Interviewer: The target is a helix-turn-helix protein from Halanaerobium: MSAKLAQKIKRLRKEQNLTQIKLAKKAGIAQSFLSNIENDLQSPSLKNLEKISKALDISLPDLLK

The starting antibody Fv, numbered sequentially along each chain, is: VH: EVQLLQSGAELVRPGALVKLSCKASGFPLTRIDVHWVKQRPEQGLEWFGWIMPRTGFTIYDPKFQGKASITADTSSNTAYLQLSSLTSEDTAVYYCAGLLLDSEALQYWGQGTSVTVSS VL: DVLMTQTPLSLPVSLGDQASISCRSSQSLQISDGNNILEWYLQKPGQSPKLLIYKASNRFSGVPDRFSGSGSGTDFTLKISRVEAEDLGVYYCFQSLFVPDTFGGGTKLEIK

Computed backbone of the complex, before any changes:
Amino acid sequence: MSAKLAQKIKRLRKEQNLTQIKLAKKAGIAQSFLSNIENDLQSPSLKNLEKISKALDISLPDLLK
Amino acid sequence: EVQLLQSGAELVRPGALVKLSCKASGFPLTRIDVHWVKQRPEQGLEWFGWIMPRTGFTIYDPKFQGKASITADTSSNTAYLQLSSLTSEDTAVYYCAGLLLDSEALQYWGQGTSVTVSS
Amino acid sequence: DVLMTQTPLSLPVSLGDQASISCRSSQSLQISDGNNILEWYLQKPGQSPKLLIYKASNRFSGVPDRFSGSGSGTDFTLKISRVEAEDLGVYYCFQSLFVPDTFGGGTKLEIK
Repeated sequence: MSAKLAQKIKRLRKEQNLTQIKLAKKAGIAQSFLSNIENDLQSPSLKNLEKISKALDISLPDLLK
Repeated sequence: EVQLLQSGAELVRPGALVKLSCKASGFPLTRIDVHWVKQRPEQGLEWFGWIMPRTGFTIYDPKFQGKASITADTSSNTAYLQLSSLTSEDTAVYYCAGLLLDSEALQYWGQGTSVTVSS
Repeated sequence: DVLMTQTPLSLPVSLGDQASISCRSSQSLQISDGNNILEWYLQKPGQSPKLLIYKASNRFSGVPDRFSGSGSGTDFTLKISRVEAEDLGVYYCFQSLFVPDTFGGGTKLEIK
């Protein structure tokens, strides 16, 4: 996973006024996992990226641009 | 000022359906998330669901899936709880509670709605 | 589900006493920024619950400074330095880090 993707997820979350806890709940993933993703410490699977994109209300292709 | 105002007490029969309301006063419902909490007579508090009124997104405790349906109508500034297939186990006070979007703490509480399921 | 265990179940006190209530979670409630996602609520007789403490140790607006929260990870404590009549009721700890969100079983603060 690139640092660009980690930063984009964090930016989109903040633009929607979501805490990491709320985004993680909305995506159905652990808060600690989302924290690691946003800090570029862990690479999400495609399945988890789909969950995150749906929770952020963005298509997976647009998230990955 | 800022209030969550809940609908009045309900006396219903087993198997019935009831819809409870929680109206935000003094602020738009879209500024908060709404949580629902159950309290059986002389017992503790039990969280069972949550809605983001701006999007309609909901999360339920799995134990309440099929029992509870949480919705929101931002045009009427009101959140709703529907309880179906009522049994004596559903006799309780139901609270709505709200928190600001940048917080996890339940700052605003409705007064509670008593639901009594009697045979 | 995260289990929240409160002790004691009932806490009889005289007015002016110090009271101490314990809450233990089955999983750590601390997140990477060091905050603990743990609240304390008071439900007075016949009333809705109200928020006392958030993030384990922060008093909510308007809460008297005789209330203090402490602890980290899995062990948390609420202290009342001088119990007043208005403090009587049931105290609940609450975690909102893991779904389903869960309350402790409650601690009833009552007069001896």

Designer: All structures and binding outcomes here are computed predictions, not measurements.

Interviewer: The first mutant is heavy-chain L100E+L101F with light-chain I31T. Both leucines, in CDR-H3, hydrogen-bond to target K22 through their backbones, and I31, in CDR-L1, packs against target Q31. What happens?

Designer: Predicted binding is essentially unchanged, so the starting design stays. F101 keeps its backbone bond and meets target N17, T31 still rests on Q31, and E100 only grazes K22. Backbone bonds need no particular side chain, which may explain the tolerance at 101.

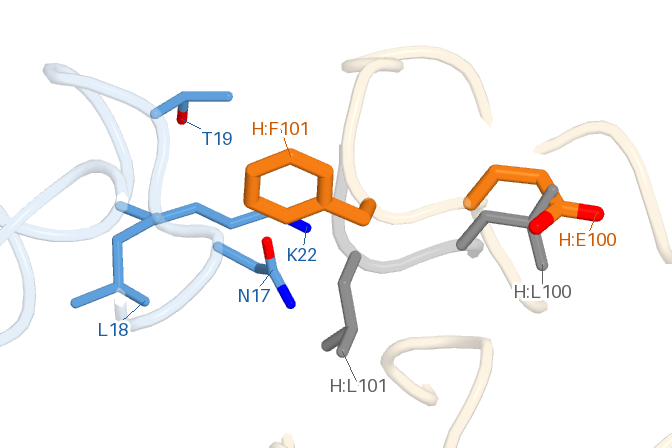
Heavy-chain L100E+L101F near target N17, T19 and K22, with old side chains gray, new ones orange and target residues blue. Dashes in these pictures mark polar contacts in a single prediction; the text goes by what most predictions agree on, which may be fewer bonds.

Interviewer: What about heavy-chain F57R+L101I+S103E? F57, in CDR-H2, lies against target K26, L101 has its backbone bond to K22, and S103 brushes that same lysine.

Designer: This is a much poorer predicted binder, with no reliable bound structure. Arginine near target K26 could be repelled, but the three changes cannot be separated.

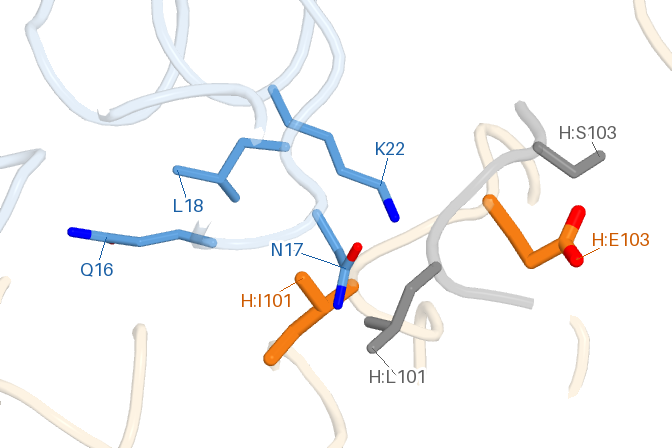
Heavy-chain L101I+S103E near target Q16, N17, L18 and K22.

Interviewer: Next is heavy-chain I59M+L101R+E104T. I59, in CDR-H2, packs against target K25, L101 bonds to K22, and E104 hydrogen-bonds to target T19 while touching I21.

Designer: That is expected to reduce affinity. M59 and R101 make only glancing contacts, and T104 has no steady partner. Threonine is probably too short to replace glutamate, though any of these losses could matter.

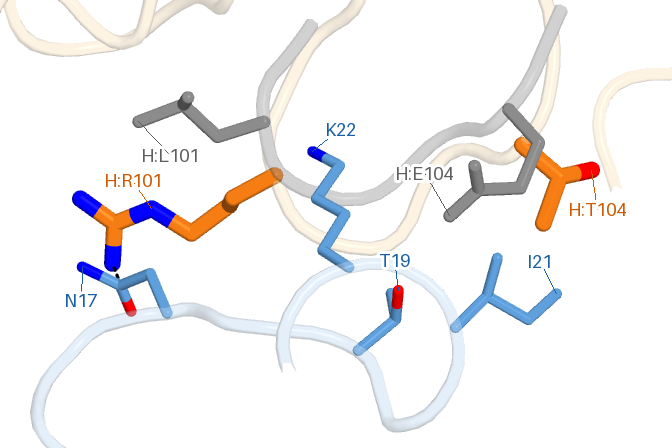
Heavy-chain L101R+E104T near target N17, T19, I21 and K22.

Interviewer: And heavy-chain F57Y with light-chain I31V+D101G? F57 contacts target K26, I31 contacts Q31, and D101, in CDR-L3, forms a salt bridge with target K25.

Designer: Predicted binding is sharply reduced, and the antibody has no dependable placement. Removing the charge partner of K25 is my main suspect, since the other changes are conservative, but it is not isolated.

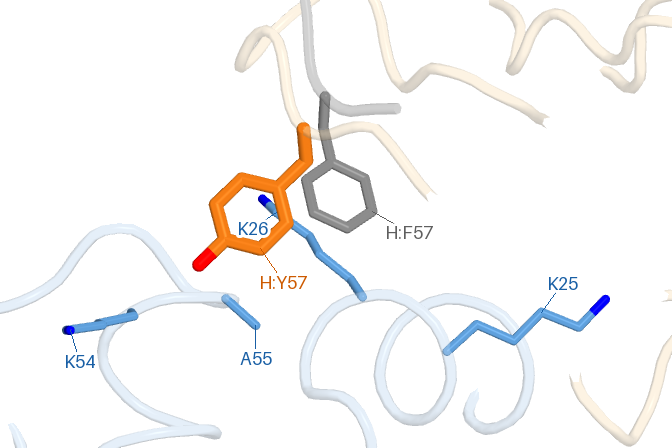
Heavy-chain F57Y near target K25, K26, K54 and A55.

Interviewer: How does heavy-chain I59V fare alone, where isoleucine packs against target K25?

Designer: It is predicted to be deleterious. Valine, one carbon smaller, hardly reaches K25, so it likely gives up packing along the lysine's hydrocarbon stem.

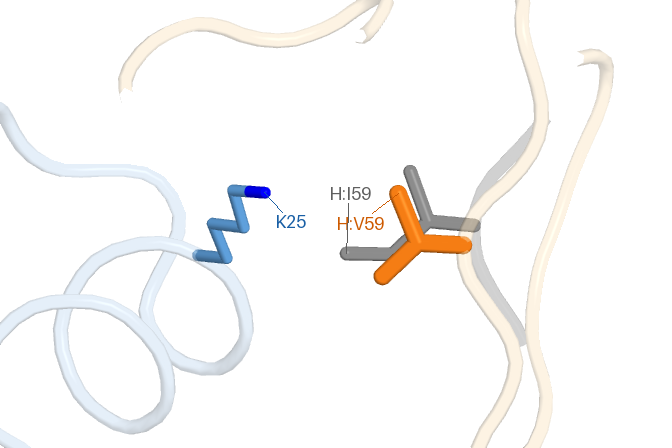
Heavy-chain I59V beside target K25.

Interviewer: Take heavy-chain R54K+L99W with light-chain L97Y. R54 grazes target Q16, L99 grazes K22, and L97, in CDR-L3, sits against target I21 and Q31.

Designer: The combination is expected to reduce affinity greatly, and no trustworthy complex emerges. Large rings in place of the leucines may crowd the interface, though I cannot single one out.

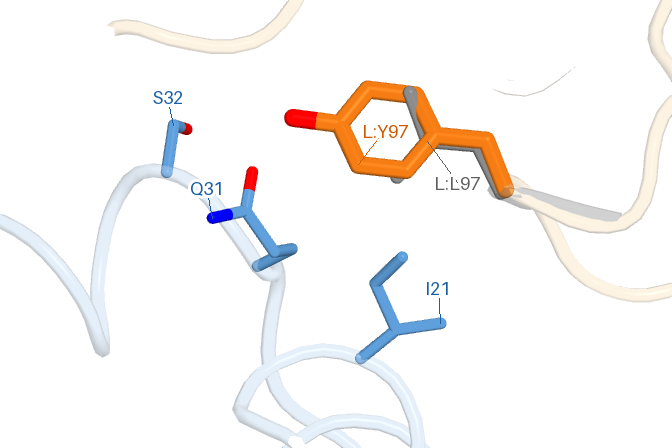
Light-chain L97Y, overlaid on the earlier design's pose, near target I21, Q31 and S32.

Interviewer: What of heavy-chain I59V+L99S with light-chain S32D? I59 packs against target K25, L99 scarcely meets K22, and the light-chain serine hydrogen-bonds to target S35.

Designer: This is a better predicted binder and becomes the best design so far, with all three changes carried forward. S99 hydrogen-bonds to K22, D32 keeps the bond to S35, and heavy-chain E104 adds packing on target T19. V59 still hardly reaches K25 and was unfavorable alone, so the gain probably comes from the others. A hydroxyl can accept a bond from lysine, and aspartate may suit this lysine-rich target.

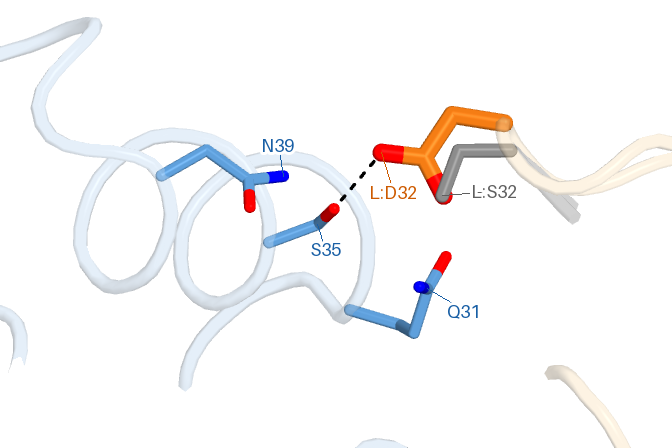
Light-chain S32D near target Q31, S35 and N39.

Interviewer: On that background, consider heavy-chain L100M+L101M. Both leucines make backbone bonds to target K22, and L101 now also touches target N17.

Designer: The pair is predicted to be neutral and is not kept. The N17 contact goes, but both backbone bonds survive, suggesting that the loop's main chain matters more here than these side chains.

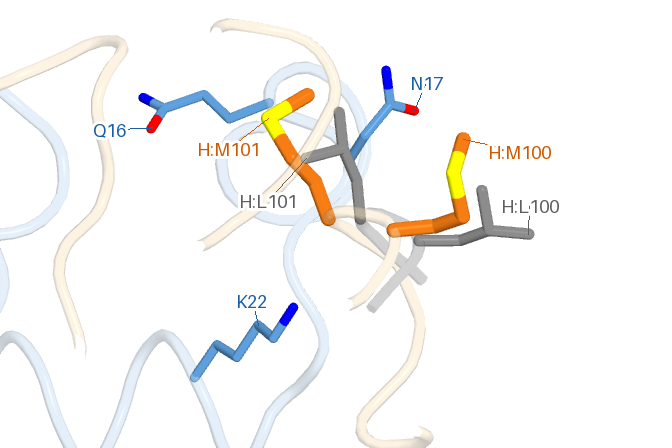
Heavy-chain L100M+L101M near target Q16, N17 and K22.

Interviewer: And heavy-chain F57L, replacing the ring that lies against target K26?

Designer: Predicted binding is about the same, so phenylalanine stays. Leucine also packs on K26, implying that an aromatic ring is not essential. Elsewhere in the heavy chain, L101 loses its bond to target K22, while D33 packs against that lysine and D102 gains a backbone bond to target N17.

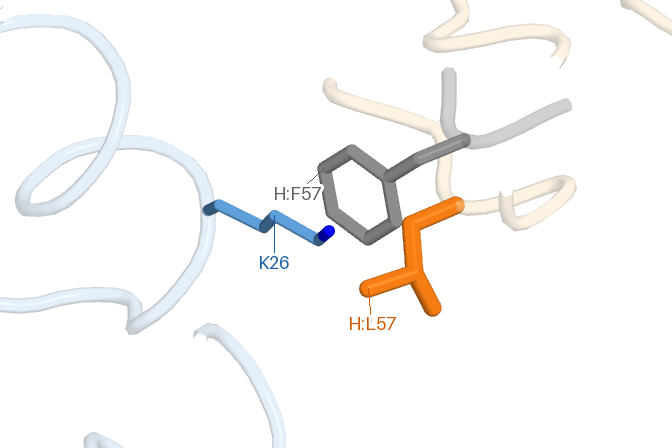
Heavy-chain F57L beside target K26.

Interviewer: Now heavy-chain W50E+L100M. W50, in CDR-H2, packs against target K22 and K25, and L100 has its backbone bond to K22.

Designer: No real effect on affinity is expected, and neither change is adopted. E50 forms a salt bridge with K25, and some neighbors gain packing. However, heavy-chain M100 and L101 lack the backbone bonds to K22, and light-chain S96 loses its bond to K25. The gains and losses may cancel.

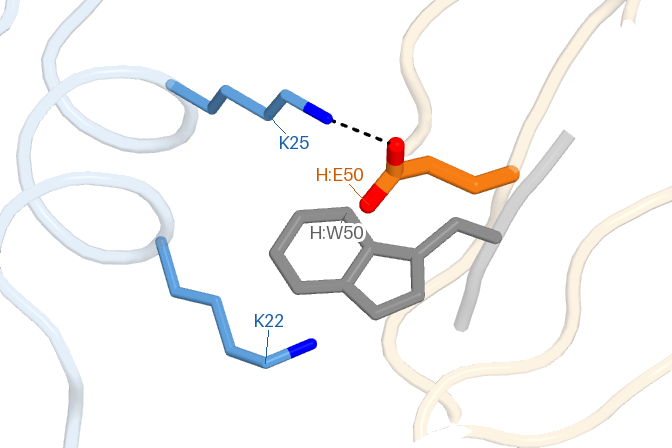
Heavy-chain W50E between target K22 and K25.

Interviewer: What about heavy-chain S99N with light-chain I31S+D32N? S99 hydrogen-bonds to target K22, I31 rests on Q31, and D32 hydrogen-bonds to S35.

Designer: That gives a poorer predicted binder. N99 and S31 barely reach their partners, and N32 touches target S32 and S35 without the hydrogen bond. Lost bonds, packing and negative charge could all contribute.

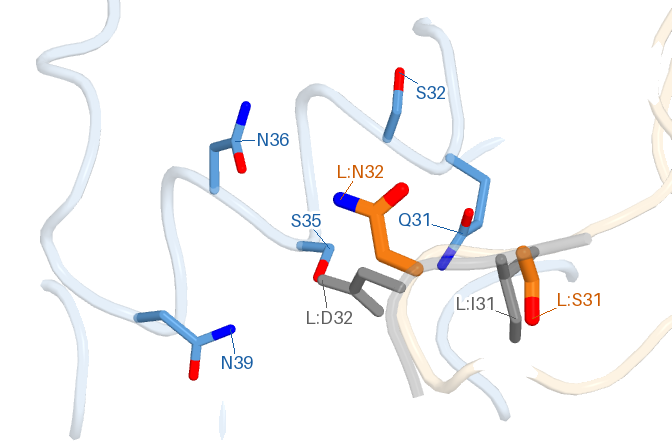
Light-chain I31S+D32N near target Q31, S32, S35 and N39.

Interviewer: Then there is heavy-chain D33E+L101M with light-chain I31V. D33, in CDR-H1, forms a salt bridge with target K22, L101 contacts N17 and K22, and I31 meets Q31.

Designer: Predicted binding is reduced, although the salt bridge, backbone bond and Q31 packing all persist. M101 leaves target N17, and heavy-chain W50 loses its packing on K22. L101M appeared in a neutral mutant, so I suspect the longer glutamate or the smaller valine.

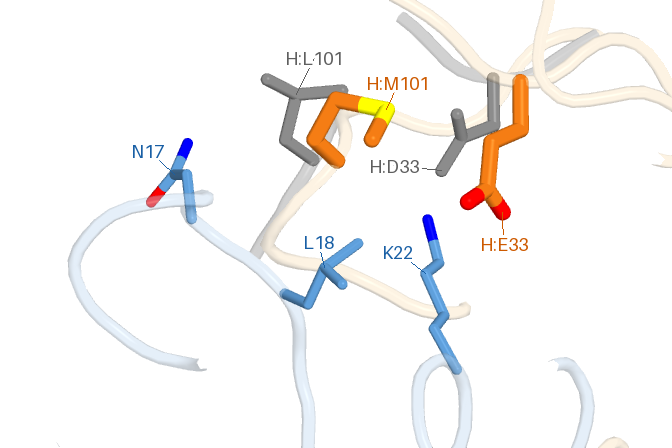
Heavy-chain D33E+L101M near target N17, L18 and K22.

Interviewer: How about heavy-chain T55R with light-chain S96G? T55 skims target K26, and S96 bonds to target K25 through its backbone.

Designer: These are predicted to be neutral together, so the best design so far stands. R55 packs against and hydrogen-bonds to target Q16, and glycine keeps the backbone bond. Heavy-chain V59 gains packing on K25 while E104 loses it on T19. An added hydrogen bond evidently need not bring a net gain.

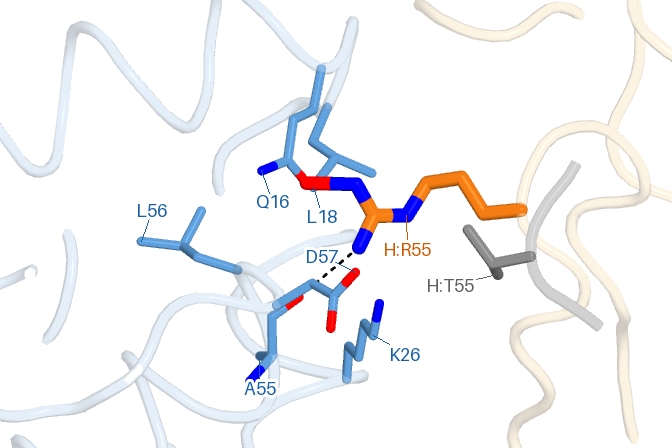
Heavy-chain T55R near target Q16, L18, K26 and A55.

Interviewer: What does light-chain I31D do alone, where isoleucine packs against target Q31?

Designer: It is predicted to be strongly deleterious. Aspartate only brushes target I21 and Q31, though neighboring light-chain D32 gains some packing. Threonine was tolerated here in an earlier combination, so the likely problem is lost packing plus an unpaired charge beside a nonpolar surface.

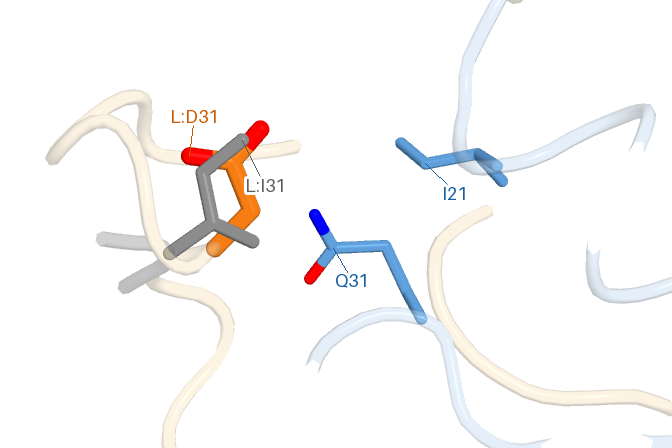
Light-chain I31D near target I21 and Q31.

Interviewer: Consider heavy-chain L100P+A105S. L100 bonds to target K22 through its backbone, and A105 has no steady target contact.

Designer: The pair is expected to enhance affinity, and both changes join the best design so far. The contacts do not explain it: P100 keeps the backbone bond and S105 still has no steady partner. Proline might stiffen CDR-H3 in a useful shape, but neither change is tested alone.

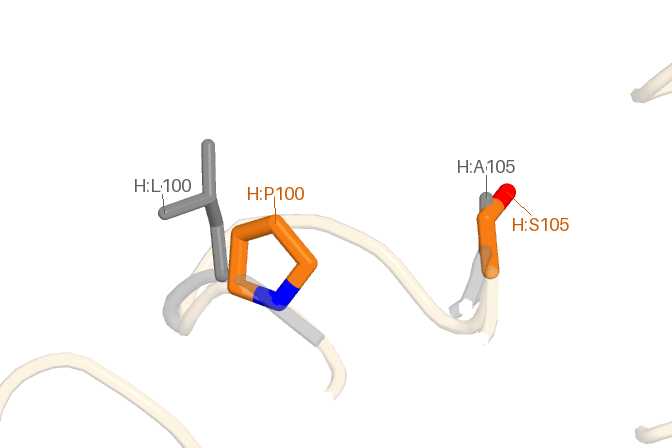
Heavy-chain L100P+A105S, with no target residue close enough to be drawn.

Interviewer: And heavy-chain D33W+F57Q+D102A? D33 pairs with target K22, F57 packs against K26, and D102 grazes T19.

Designer: This is a far poorer predicted binder, without a credible bound arrangement. It removes two acids facing a basic target and puts a bulky ring at the K22 salt bridge. Those are plausible causes, as is making position 57 polar.

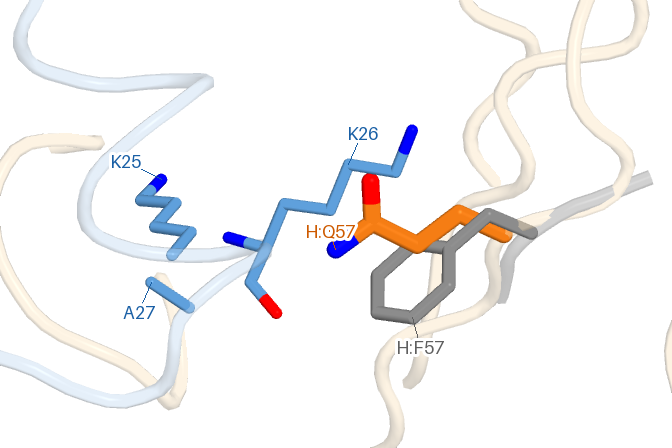
Heavy-chain F57Q, overlaid on the earlier design's pose, near target K25, K26 and A27.

Interviewer: What about heavy-chain M52E? The methionine, in CDR-H2, lies against target L18 and K26.

Designer: Predicted binding is improved, and the change is kept. E52 forms a salt bridge with K26, a charge pairing that methionine cannot offer and the likely source of the gain. Heavy-chain W50 shifts its packing from K25 to K26, V59 also meets K26, and F57 reaches target A55.

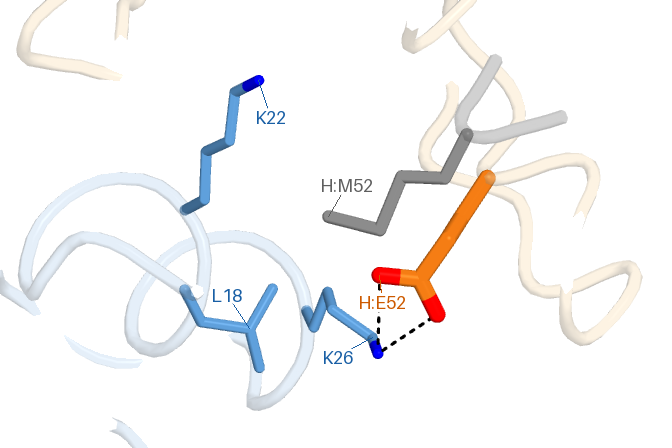
Heavy-chain M52E near target L18, K22 and K26.

Interviewer: Which design is best overall?

Designer: That one, carrying heavy-chain M52E+I59V+L99S+L100P+A105S and light-chain S32D. It is a far better predicted binder than the start, with a confidently modelled interface.

Its sequence is: VH: EVQLLQSGAELVRPGALVKLSCKASGFPLTRIDVHWVKQRPEQGLEWFGWIEPRTGFTVYDPKFQGKASITADTSSNTAYLQLSSLTSEDTAVYYCAGSPLDSESLQYWGQGTSVTVSS VL: DVLMTQTPLSLPVSLGDQASISCRSSQSLQIDDGNNILEWYLQKPGQSPKLLIYKASNRFSGVPDRFSGSGSGTDFTLKISRVEAEDLGVYYCFQSLFVPDTFGGGTKLEIK

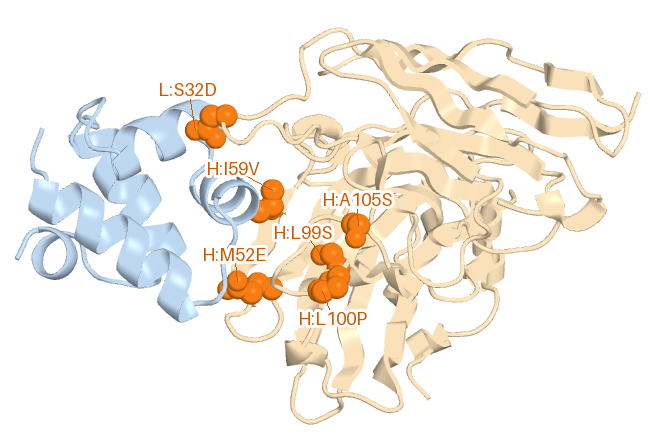
The final complex, with the target pale blue, the antibody pale orange and side chains that differ from the start as orange spheres.

Interviewer: So what does this target want from a binder?

Designer: The predictions favor an acidic partner for each of three helical target lysines: heavy-chain D33 for K22, light-chain D101 for K25 and heavy-chain E52 for K26. K22 also takes hydrogen bonds from a small serine at heavy-chain 99 and from the CDR-H3 backbone, where proline at 100 fits. Nonpolar side chains at heavy-chain 50, 57 and 59 and light-chain 99 pack along the lysines, though glutamate can substitute at 50.

Target I21 and Q31 favor medium-sized hydrophobic partners, supplied by light-chain I31, I37 and L97. Around them, heavy-chain E104 hydrogen-bonds to target T19, and light-chain D32 to target S35.

The clearest things to avoid are aspartate at light-chain 31 and shortening heavy-chain I59 on its own. Combined changes also argue, less firmly, against removing the acids that pair with the lysines, placing arginine at heavy-chain 57, or putting large rings at heavy-chain 33 and 99 or light-chain 97. Negative charge is predicted to help most reliably where a lysine is within reach and existing contacts are largely preserved.